Engineer: The target is an Immunity protein 45 domain-containing protein from Oscillospiraceae, possibly just one domain: MKLTDCPKPHLYRGTVLRFIGTYPFDKEYVDFMICEYHSAKEDRCPLALYCVSGYHAGYLEYVFPKEAQAEDAVAISTEWLKESWQTKVYDGCTANKVTVIG

The starting binder is an antibody Fv: VH: QVQLVQSGAEVKKPGASVKVSCKASGYTDDKDLDNWMRQAPGQGLEWMGWIRLGNGLTKYADKFQGRVTFTLDTSISTAYMELSRLRSDDTAVYYCARFDEEIRTFAYWGQGTLVTVSS VL: DVVMTQSPLSLPVTLGQPASISCRSSQSLLDGNDDNRLHWYLQKPGQSPQLLIYKASNRASGVPDRFSGSGSGTDFTLKISRVEAEDVGVYYCMQLLTAPATFGQGTKLEIK

Computed backbone of the complex, before any changes:
Amino acid sequence: MKLTDCPKPHLYRGTVLRFIGTYPFDKEYVDFMICEYHSAKEDRCPLALYCVSGYHAGYLEYVFPKEAQAEDAVAISTEWLKESWQTKVYDGCTANKVTVIG
Amino acid sequence: QVQLVQSGAEVKKPGASVKVSCKASGYTDDKDLDNWMRQAPGQGLEWMGWIRLGNGLTKYADKFQGRVTFTLDTSISTAYMELSRLRSDDTAVYYCARFDEEIRTFAYWGQGTLVTVSS
Amino acid sequence: DVVMTQSPLSLPVTLGQPASISCRSSQSLLDGNDDNRLHWYLQKPGQSPQLLIYKASNRASGVPDRFSGSGSGTDFTLKISRVEAEDVGVYYCMQLLTAPATFGQGTKLEIK
């Protein structure tokens, strides 16, 4: 289902966000997975996006800011992600072109 | 702002290799890409590939796969392009250019390095 | 690969007159954000390419407002409202939607 249509208030680690890539990604499906990420820096969300598809698999793509974290959960706020996808995470597509998988 | 300064012109024989350097000054981000293009005399521009500064991941144009290698020395902010088994039709000006994530294109170009391959 | 086709390939222009360069791509250059990943460069004699227009219509920093870009999808135009002597060089359109990056053949602008 599209990110903008996702009824879940929280997105947990293992969730995959799929979109069509643009340079430097190939024009094909790109999968970003929500993974645990532990930084020495204080006041950080313990979650990040890693690419898990194609030639870029294994690379850290985005470290979520503290305000992205859902209240009282180790999860990303779906509402934050809908609002922030284009401006903070990936500007190659709007949130309504992102598919939530898993 | 970023400035890219390339190594000087080279003359090579067929079958040799050439290694061109591209030193960056100014702002650098882990997600930035150094891209390589070339331009044969009197011809247009041809993309050769990119290297990602944060992890050294590379992509090469199919035409150059197996002959070109991009590397980084991050301690001196320098990218390298090495082209092997040179042929006379590899004679060209080689450019490095920085992909800018905000405008999503090549915003900054090196001055170019002429590589001449002759017998 | 996305094929980029420019016209004209040679463009003699009288100083102070307008100039127009066309660029066509073999497939749509719209991304998922409805931005056109089409860019224009000028290569002045003896120089490396310099960015003029990014994403079809946005002037790069320091580029005079006599340069403008338009178009969407597969058809794009670069316009110079009043050509000056410093505008001489070869103009390239380039798509950067997907690898490989591909360039038009170039349009050589000359003062006649």
């Amino acid at each position: 289902m599209k990110l903008t249509d996702c009824p879940k208030p929280h997105l947990y680690r293992g969730t995959v966000l799929r979109f069509i890539g643009t340079y430097p990604f190939d024009k094909e499906y790109v999968d970003f997975m929500i993974c645990e990420y532990h930084s020495a820096k204080e006041d950080r969300c313990p979650l990040a996006l890693y690419c898990v598809s194609g030639y870029h698999a294994g690379y850290l793509e985005y470290v979520f800011p503290k305000e992205a974290q859902a209240e009282d959960a180790v999860a990303i706020s779906t509402e934050w992600l809908k609002e922030s996808w284009q401006t903070k995470v990936y500007d190659g597509c709007t949130a309504n072109k992102v598919t939530v998988i898993g | 702002q970023v400035q890219l300064v390339q190594s000087g012109a080279e003359v090579k024989k067929p079958g040799a290799s050439v290694k061109v350097s591209c030193k960056a000054s100014g702002y650098t981000d882990d997600k930035d890409l150094d891209n390589w293009m070339r331009q044969a005399p009197g011809q247009g521009l041809e993309w050769m590939g990119w290297i990602r500064l944060g992890n050294g991941l590379t992509k090469y144009a199919d035409k150059f796969q197996g002959r070109v290698t991009f590397t980084l020395d991050t301690s001196i902010s320098t990218a390298y392009m090495e082209l092997s088994r040179l042929r006379s039709d590899d004679t060209a000006v080689y450019y490095c250019a920085r992909f800018d994530e905000e405008i999503r294109t090549f915003a900054y170009w090196g001055q170019g390095t002429l590589v001449t391959v002759s017998s | 690969d996305v094929v980029m086709t420019q016209s004209p390939l040679s463009l003699p222009v009288t100083l102070g007159q307008p100039a127009s360069i066309s660029c066509r791509s073999s497939q749509s250059l719209l991304d998922g954000n409805d931005d056109n990943r089409l860019h224009w460069y000028l290569q002045k004699p003896g120089q490396s390419p310099q960015l003029l227009i990014y994403k079809a219509s946005n002037r790069a920093s320091g580029v005079p407002d006599r340069f403008s870009g338009s178009g969407s999808g597969t058809d794009f135009t670069l316009k110079i409202s009043r050509v000056e002597a410093e505008d001489v060089g070869v103009y390239y359109c380039m798509q950067l939607l997907t690898a490989p990056a591909t360039f038009g053949q170039g349009t050589k602008l000359e003062i006649k």

How does it sit?

Analyst: The structures are computed, so every binding effect is a prediction, not a measurement. H: and L: mark the heavy and light chains, target residues have no prefix, and numbering is sequential along each chain.

Target Y23 nestles among H:W47, H:W50, H:F99, H:F106, L:L96 and L:A99 and hydrogen-bonds to H:N35. CDR-H2 covers Y55, H56 and Y59, while CDR-L1 meets the backbone of G92 and T94. Salt bridges join H:R52 to E61, H:K59 to D26 and H:R104 to D91.

Engineer: What does L:S28N/L:N33M/L:L96W/L:T98Y do?

Analyst: It ranks far worse, with no reliable pose. Originally L:S28 grazes K27, L:N33 hydrogen-bonds to Q86, L:L96 rests against Y23, and L:T98 bonds to the K27 backbone. Larger side chains may crowd these sites, but no single replacement can be blamed.

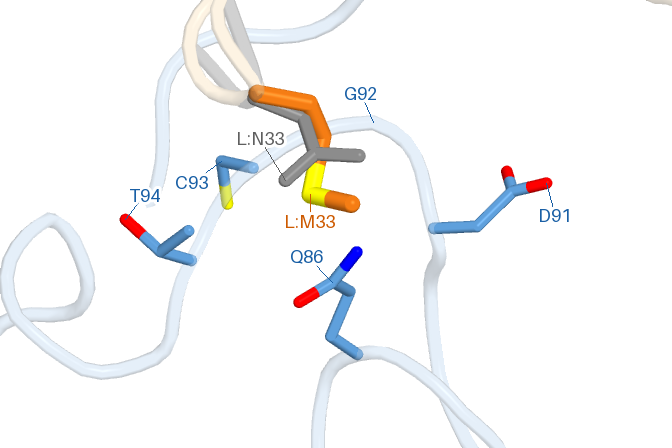
L:N33M overlaid on the earlier pose near Q86 and C93, with the old side chain gray, the new one orange and target residues blue. Each close-up shows one of several predicted models, with close polar atoms joined by dashes; the discussion ignores those that don't recur across predictions.

Engineer: And H:K31H/L:G32R?

Analyst: A large predicted loss, again without a dependable pose. H:K31 normally bonds to the E61 backbone, and the L:G32 backbone to G92, T94 and K97. That close approach may leave no room for arginine.

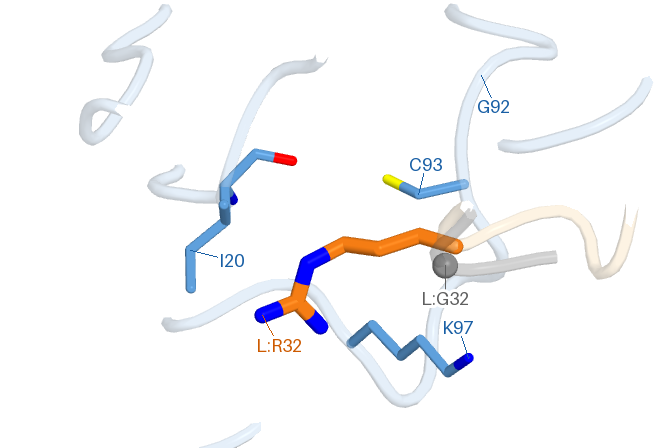
L:G32R beside I20, G92, C93 and K97.

Engineer: How about H:L33I/H:R52Y?

Analyst: It is predicted to weaken binding. The isoleucine keeps P24 and adds Y55. The tyrosine engages Y55 and H56 but gives up arginine's Y59 contact and E61 salt bridge, plausibly a poor trade.

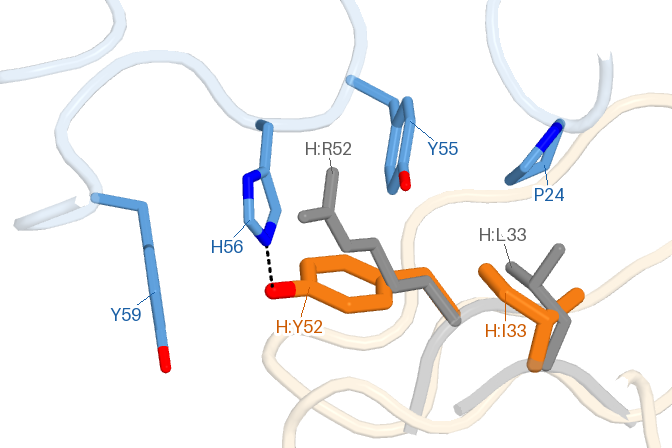
H:R52Y and H:L33I near P24, Y55, H56 and Y59, with the old binder overlaid on the new pose.

Engineer: What happens with H:R52L/L:L96F?

Analyst: This mutant ranks far worse. Its placement is uncertain, but leucine cannot pair with the charge of E61, and phenylalanine may fit poorly beside Y23.

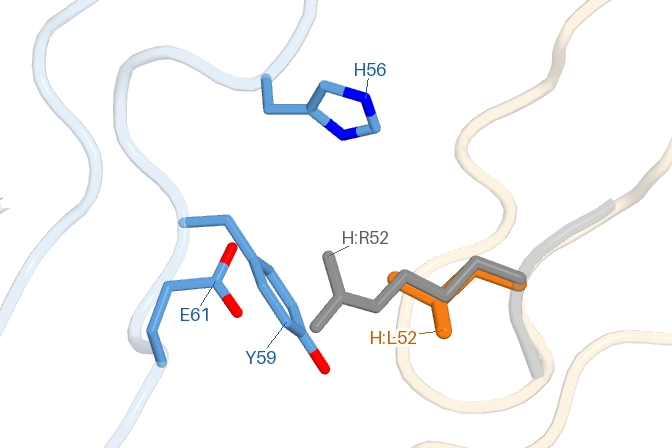
H:R52L overlaid on the earlier pose near H56, Y59 and E61.

Engineer: And H:N55M/H:E102K?

Analyst: A predicted gain, making it the current lead. Asparagine lies against Y59; the longer, nonpolar methionine also covers G58. The backbones of H:R52, H:L53 and H:M55 now hydrogen-bond to Y59, and H:R52 bonds to H56, though CDR-L3 loses contacts with K27. H:102 only grazes D91 either way, but lysine may suit that acidic neighbor better. Either replacement could contribute.

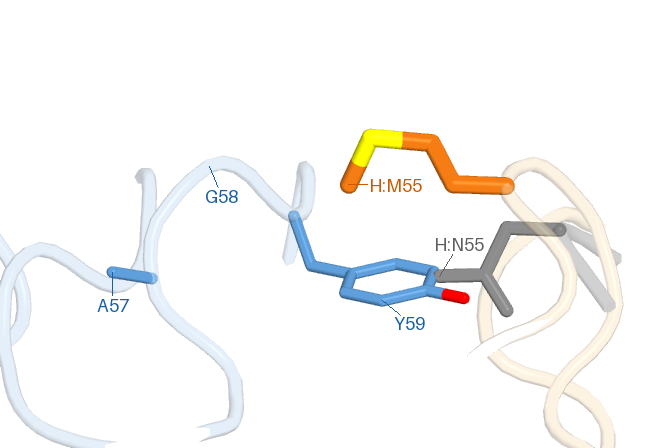
H:N55M beside A57, G58 and Y59.

Engineer: On that lead, what about H:K31G/H:W50Y/H:R52L?

Analyst: It ranks worse. The tyrosine keeps tryptophan's partners and adds hydrogen bonds to H56 and the P24 backbone. However, glycine lets go of E61, and leucine retains only its packing against Y59. Losing the hold on E61 may outweigh the additions.

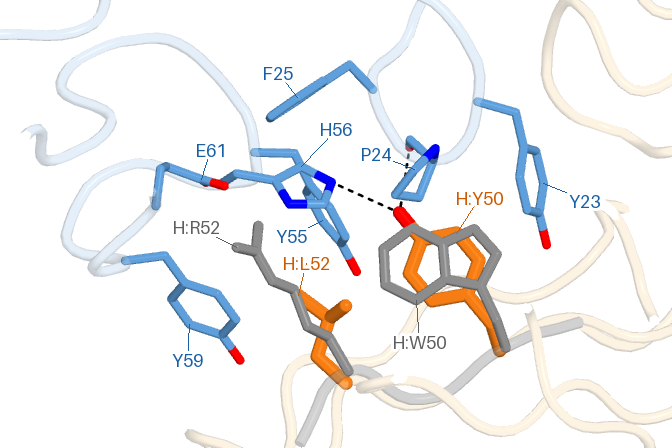
H:W50Y and H:R52L among Y23, P24, H56, Y59 and E61.

Engineer: How does H:R52K/H:M55N/H:L57N/L:L96N fare?

Analyst: It is predicted to be very harmful, and no pose is trustworthy. Lysine preserves arginine's charge, but asparagines replace nonpolar side chains covering Y59, Y55 and Y23. Those rings probably prefer greasier neighbors.

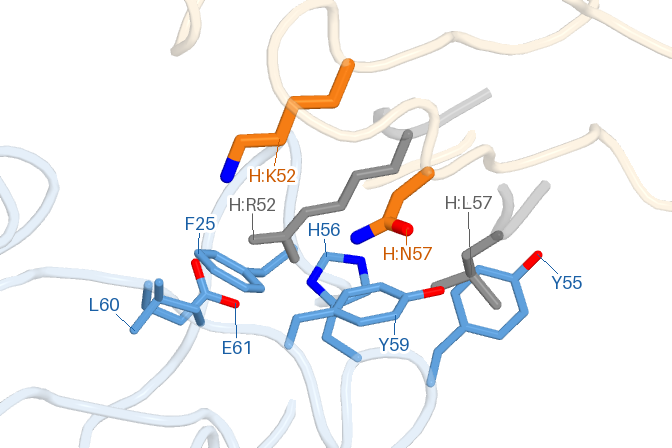
H:R52K and H:L57N near Y55, H56, Y59 and E61.

Engineer: And H:M55T/L:N36D/L:T98S?

Analyst: The predicted loss is large. Threonine touches Y59 but not G58, and CDR-H2 backbone bonds to Y59 disappear. L:36 has no lasting contact either way, while the serine settles against K27 and L:D34 gains a salt bridge to K97. The loosened hold on Y59 may contribute, though the contacts don't fully explain so large a drop.

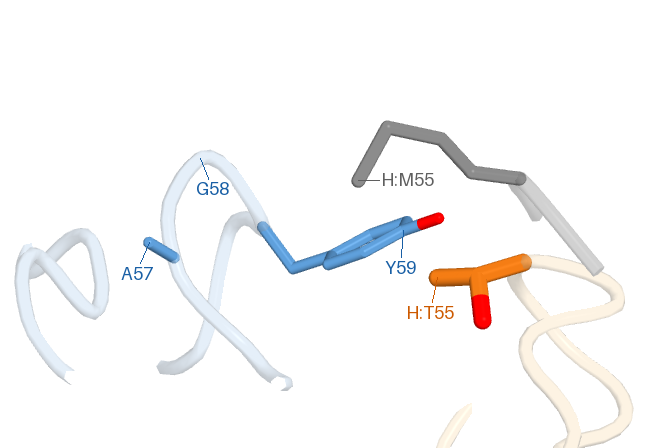
H:M55T next to A57, G58 and Y59.

Engineer: What comes of H:G54V/H:M55G/L:N33F?

Analyst: It ranks worse. H:54 gains a backbone bond to Y59, but neighboring ones vanish, and glycine hardly reaches the ring that methionine covers. Phenylalanine lies against C93 and T94 without asparagine's hydrogen bonds to Q86 and D91. Either site could be responsible.

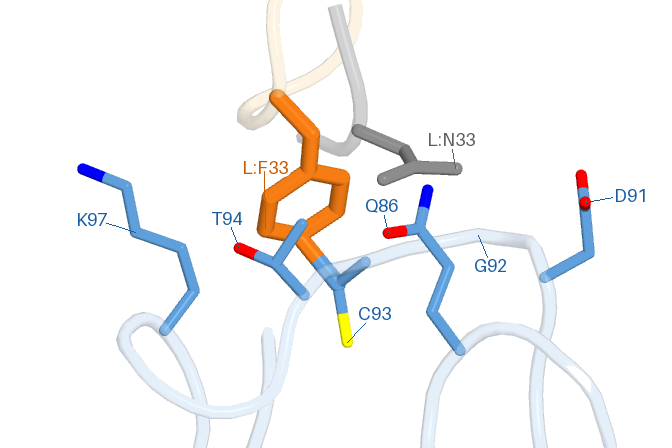
L:N33F near Q86, D91, C93 and T94.

Engineer: And H:M55N/H:R104Q?

Analyst: That is predicted to weaken binding. Asparagine gives up G58, and nearby bonds to H56 and Y59 go too. Glutamine only brushes T22, Y23 and D91, which arginine engages directly. The two effects can't be separated here.

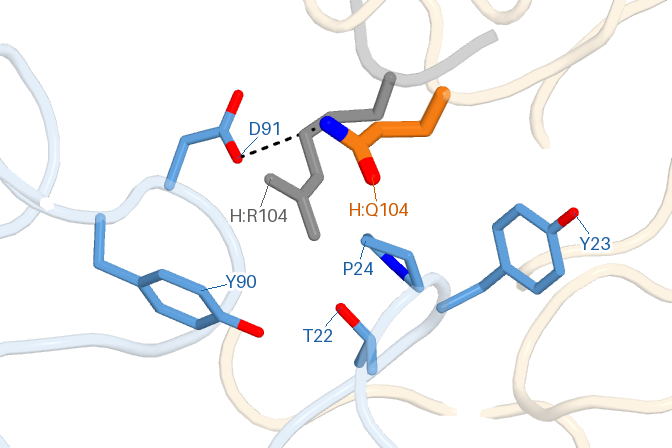
H:R104Q beside T22, Y23 and D91.

Engineer: What about H:R52S/L:R37K/L:L96I?

Analyst: It ranks far worse, with no credible pose. Serine is probably too short for arginine's links to H56 and E61. The other replacements, though conservative, might disturb the L:R37 bond to the D91 backbone and the fit of L:L96 against Y23.

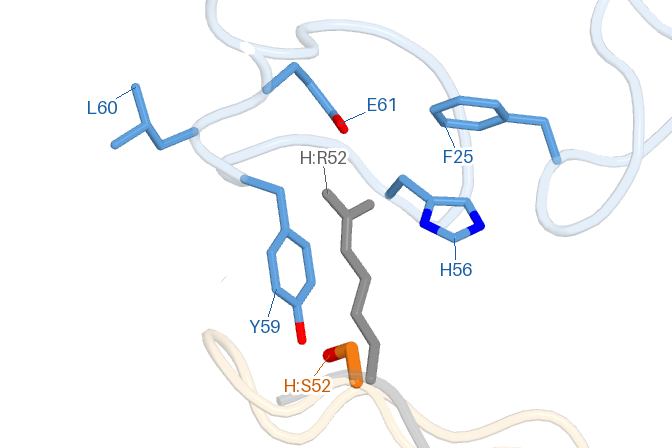
H:R52S overlaid on the earlier pose near H56, Y59 and E61.

Engineer: How does H:L57Q/L:G32F compare?

Analyst: A large predicted loss. Glutamine keeps Y59 but loses leucine's contacts with Y55 and H56. Phenylalanine reaches I20, while glycine's backbone bonds to G92, T94 and K97 disappear. As with arginine there, bulk seems to obstruct the loop's approach.

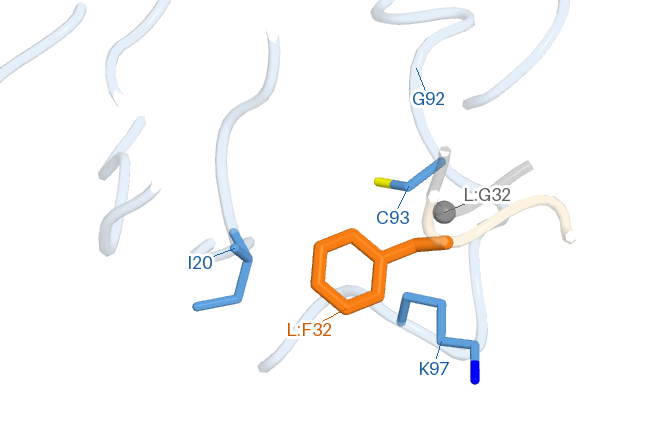
L:G32F among I20, G92, C93 and K97.

Engineer: And H:M55N/H:K102E/L:A60L?

Analyst: It is predicted to be harmful. Restoring the starting heavy chain removes the G58 contact and bonds to H56 and Y59. H:102 still only skims D91, and L:60 has no steady contact before or after, so losing methionine is the likeliest cause.

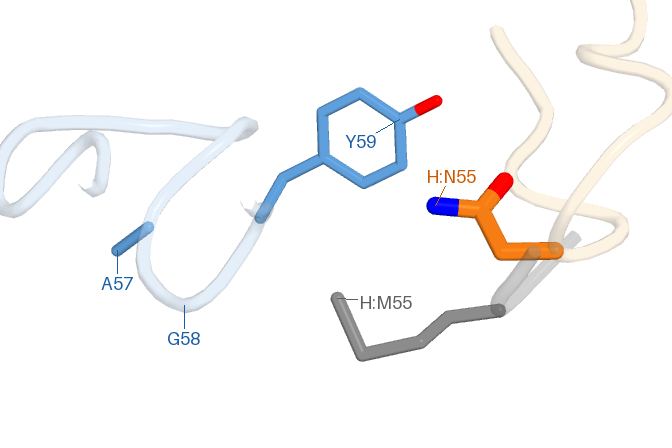
H:M55N alongside A57, G58 and Y59.

Engineer: What about H:L33A/H:R52L/H:L57F/H:R104W?

Analyst: It ranks far worse and has no dependable pose. It shrinks the side chain against P24, enlarges the one against Y55, H56 and Y59, and removes the arginines bonding to E61 and T22. Any of these could matter.

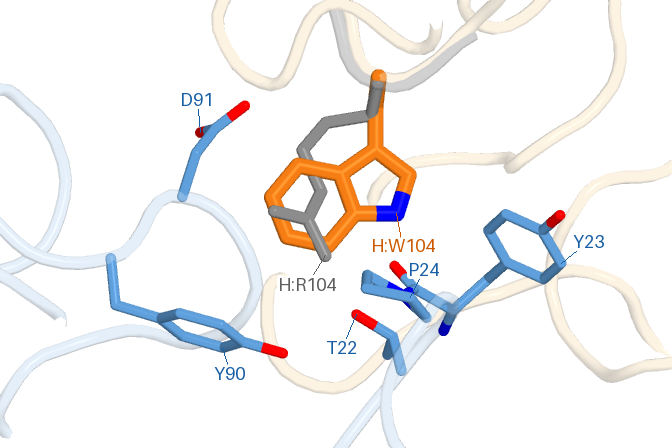
H:R104W overlaid on the earlier pose near T22, Y23 and D91.

Engineer: What does H:I103L/L:T98V/L:A99S do?

Analyst: It ranks better and becomes the current lead, adding these replacements to H:N55M/H:E102K. Where threonine only grazes the target, valine rests against D26 and K27. Serine keeps alanine's Y23 contact and bonds to D26 through both backbone and side chain; a small hydroxyl suits an aspartate partner. H:103 makes no lasting contact either way, which suggests the benefit comes from CDR-L3, though no mutant isolates it.

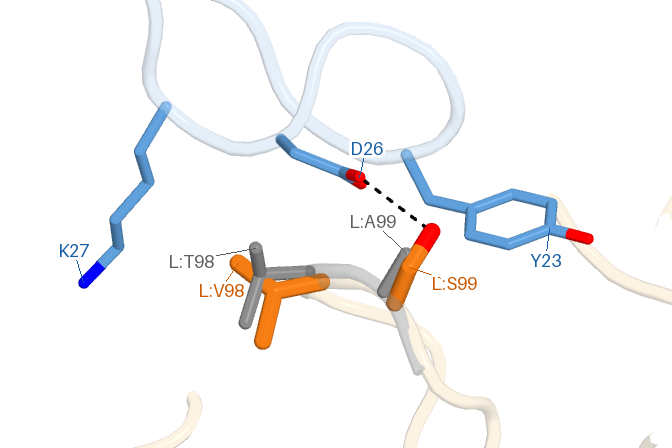
L:T98V and L:A99S beside Y23, D26 and K27.

Engineer: From there, what about H:L33I/H:R104S/L:L30Q/L:A60L?

Analyst: It is predicted to strengthen binding and is kept. Isoleucine preserves the contacts with Y23 and P24. Serine drops arginine's bonds to T22 and Y23, but L:R37 now bonds to T22, perhaps compensating, and L:G32 regains its bond to T94. Neither L:30 nor L:60 steadily touches the target, so the contacts only partly explain the gain.

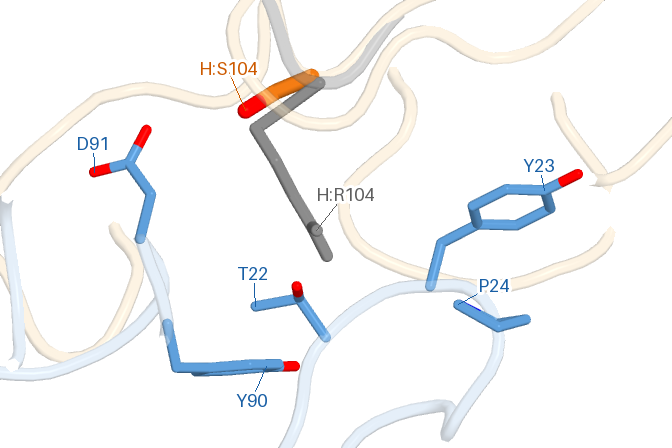
H:R104S near T22, Y23 and D91.

Engineer: Which design ranks best overall?

Analyst: This last mutant, which ranks far above the start: VH: QVQLVQSGAEVKKPGASVKVSCKASGYTDDKDIDNWMRQAPGQGLEWMGWIRLGMGLTKYADKFQGRVTFTLDTSISTAYMELSRLRSDDTAVYYCARFDEKLSTFAYWGQGTLVTVSS VL: DVVMTQSPLSLPVTLGQPASISCRSSQSLQDGNDDNRLHWYLQKPGQSPQLLIYKASNRLSGVPDRFSGSGSGTDFTLKISRVEAEDVGVYYCMQLLVSPATFGQGTKLEIK

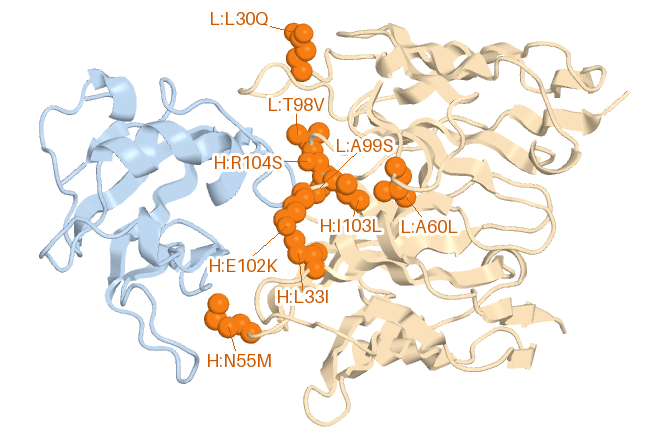
The final complex, with the target pale blue, the binder pale orange and side chains that differ from the start as orange spheres.

Engineer: What does this target want from a binder?

Analyst: The predictions favor an aromatic and aliphatic pocket for Y23, built from H:I33, H:W50, H:F99 and L:L96, with H:N35 supplying a hydrogen bond. They favor arginine at H:52 for E61 and H56, and nonpolar H:M55 and H:L57 around Y59. On the light chain, they favor glycine at L:32 for a close backbone approach, with valine at L:98 and serine at L:99 against D26 and K27. Arginine at H:104 appears dispensable.

They argue against bulk at L:32, shorter or polar residues at H:55 and H:57, and replacing H:R52 or L:L96, though each warning comes from mutants carrying several replacements.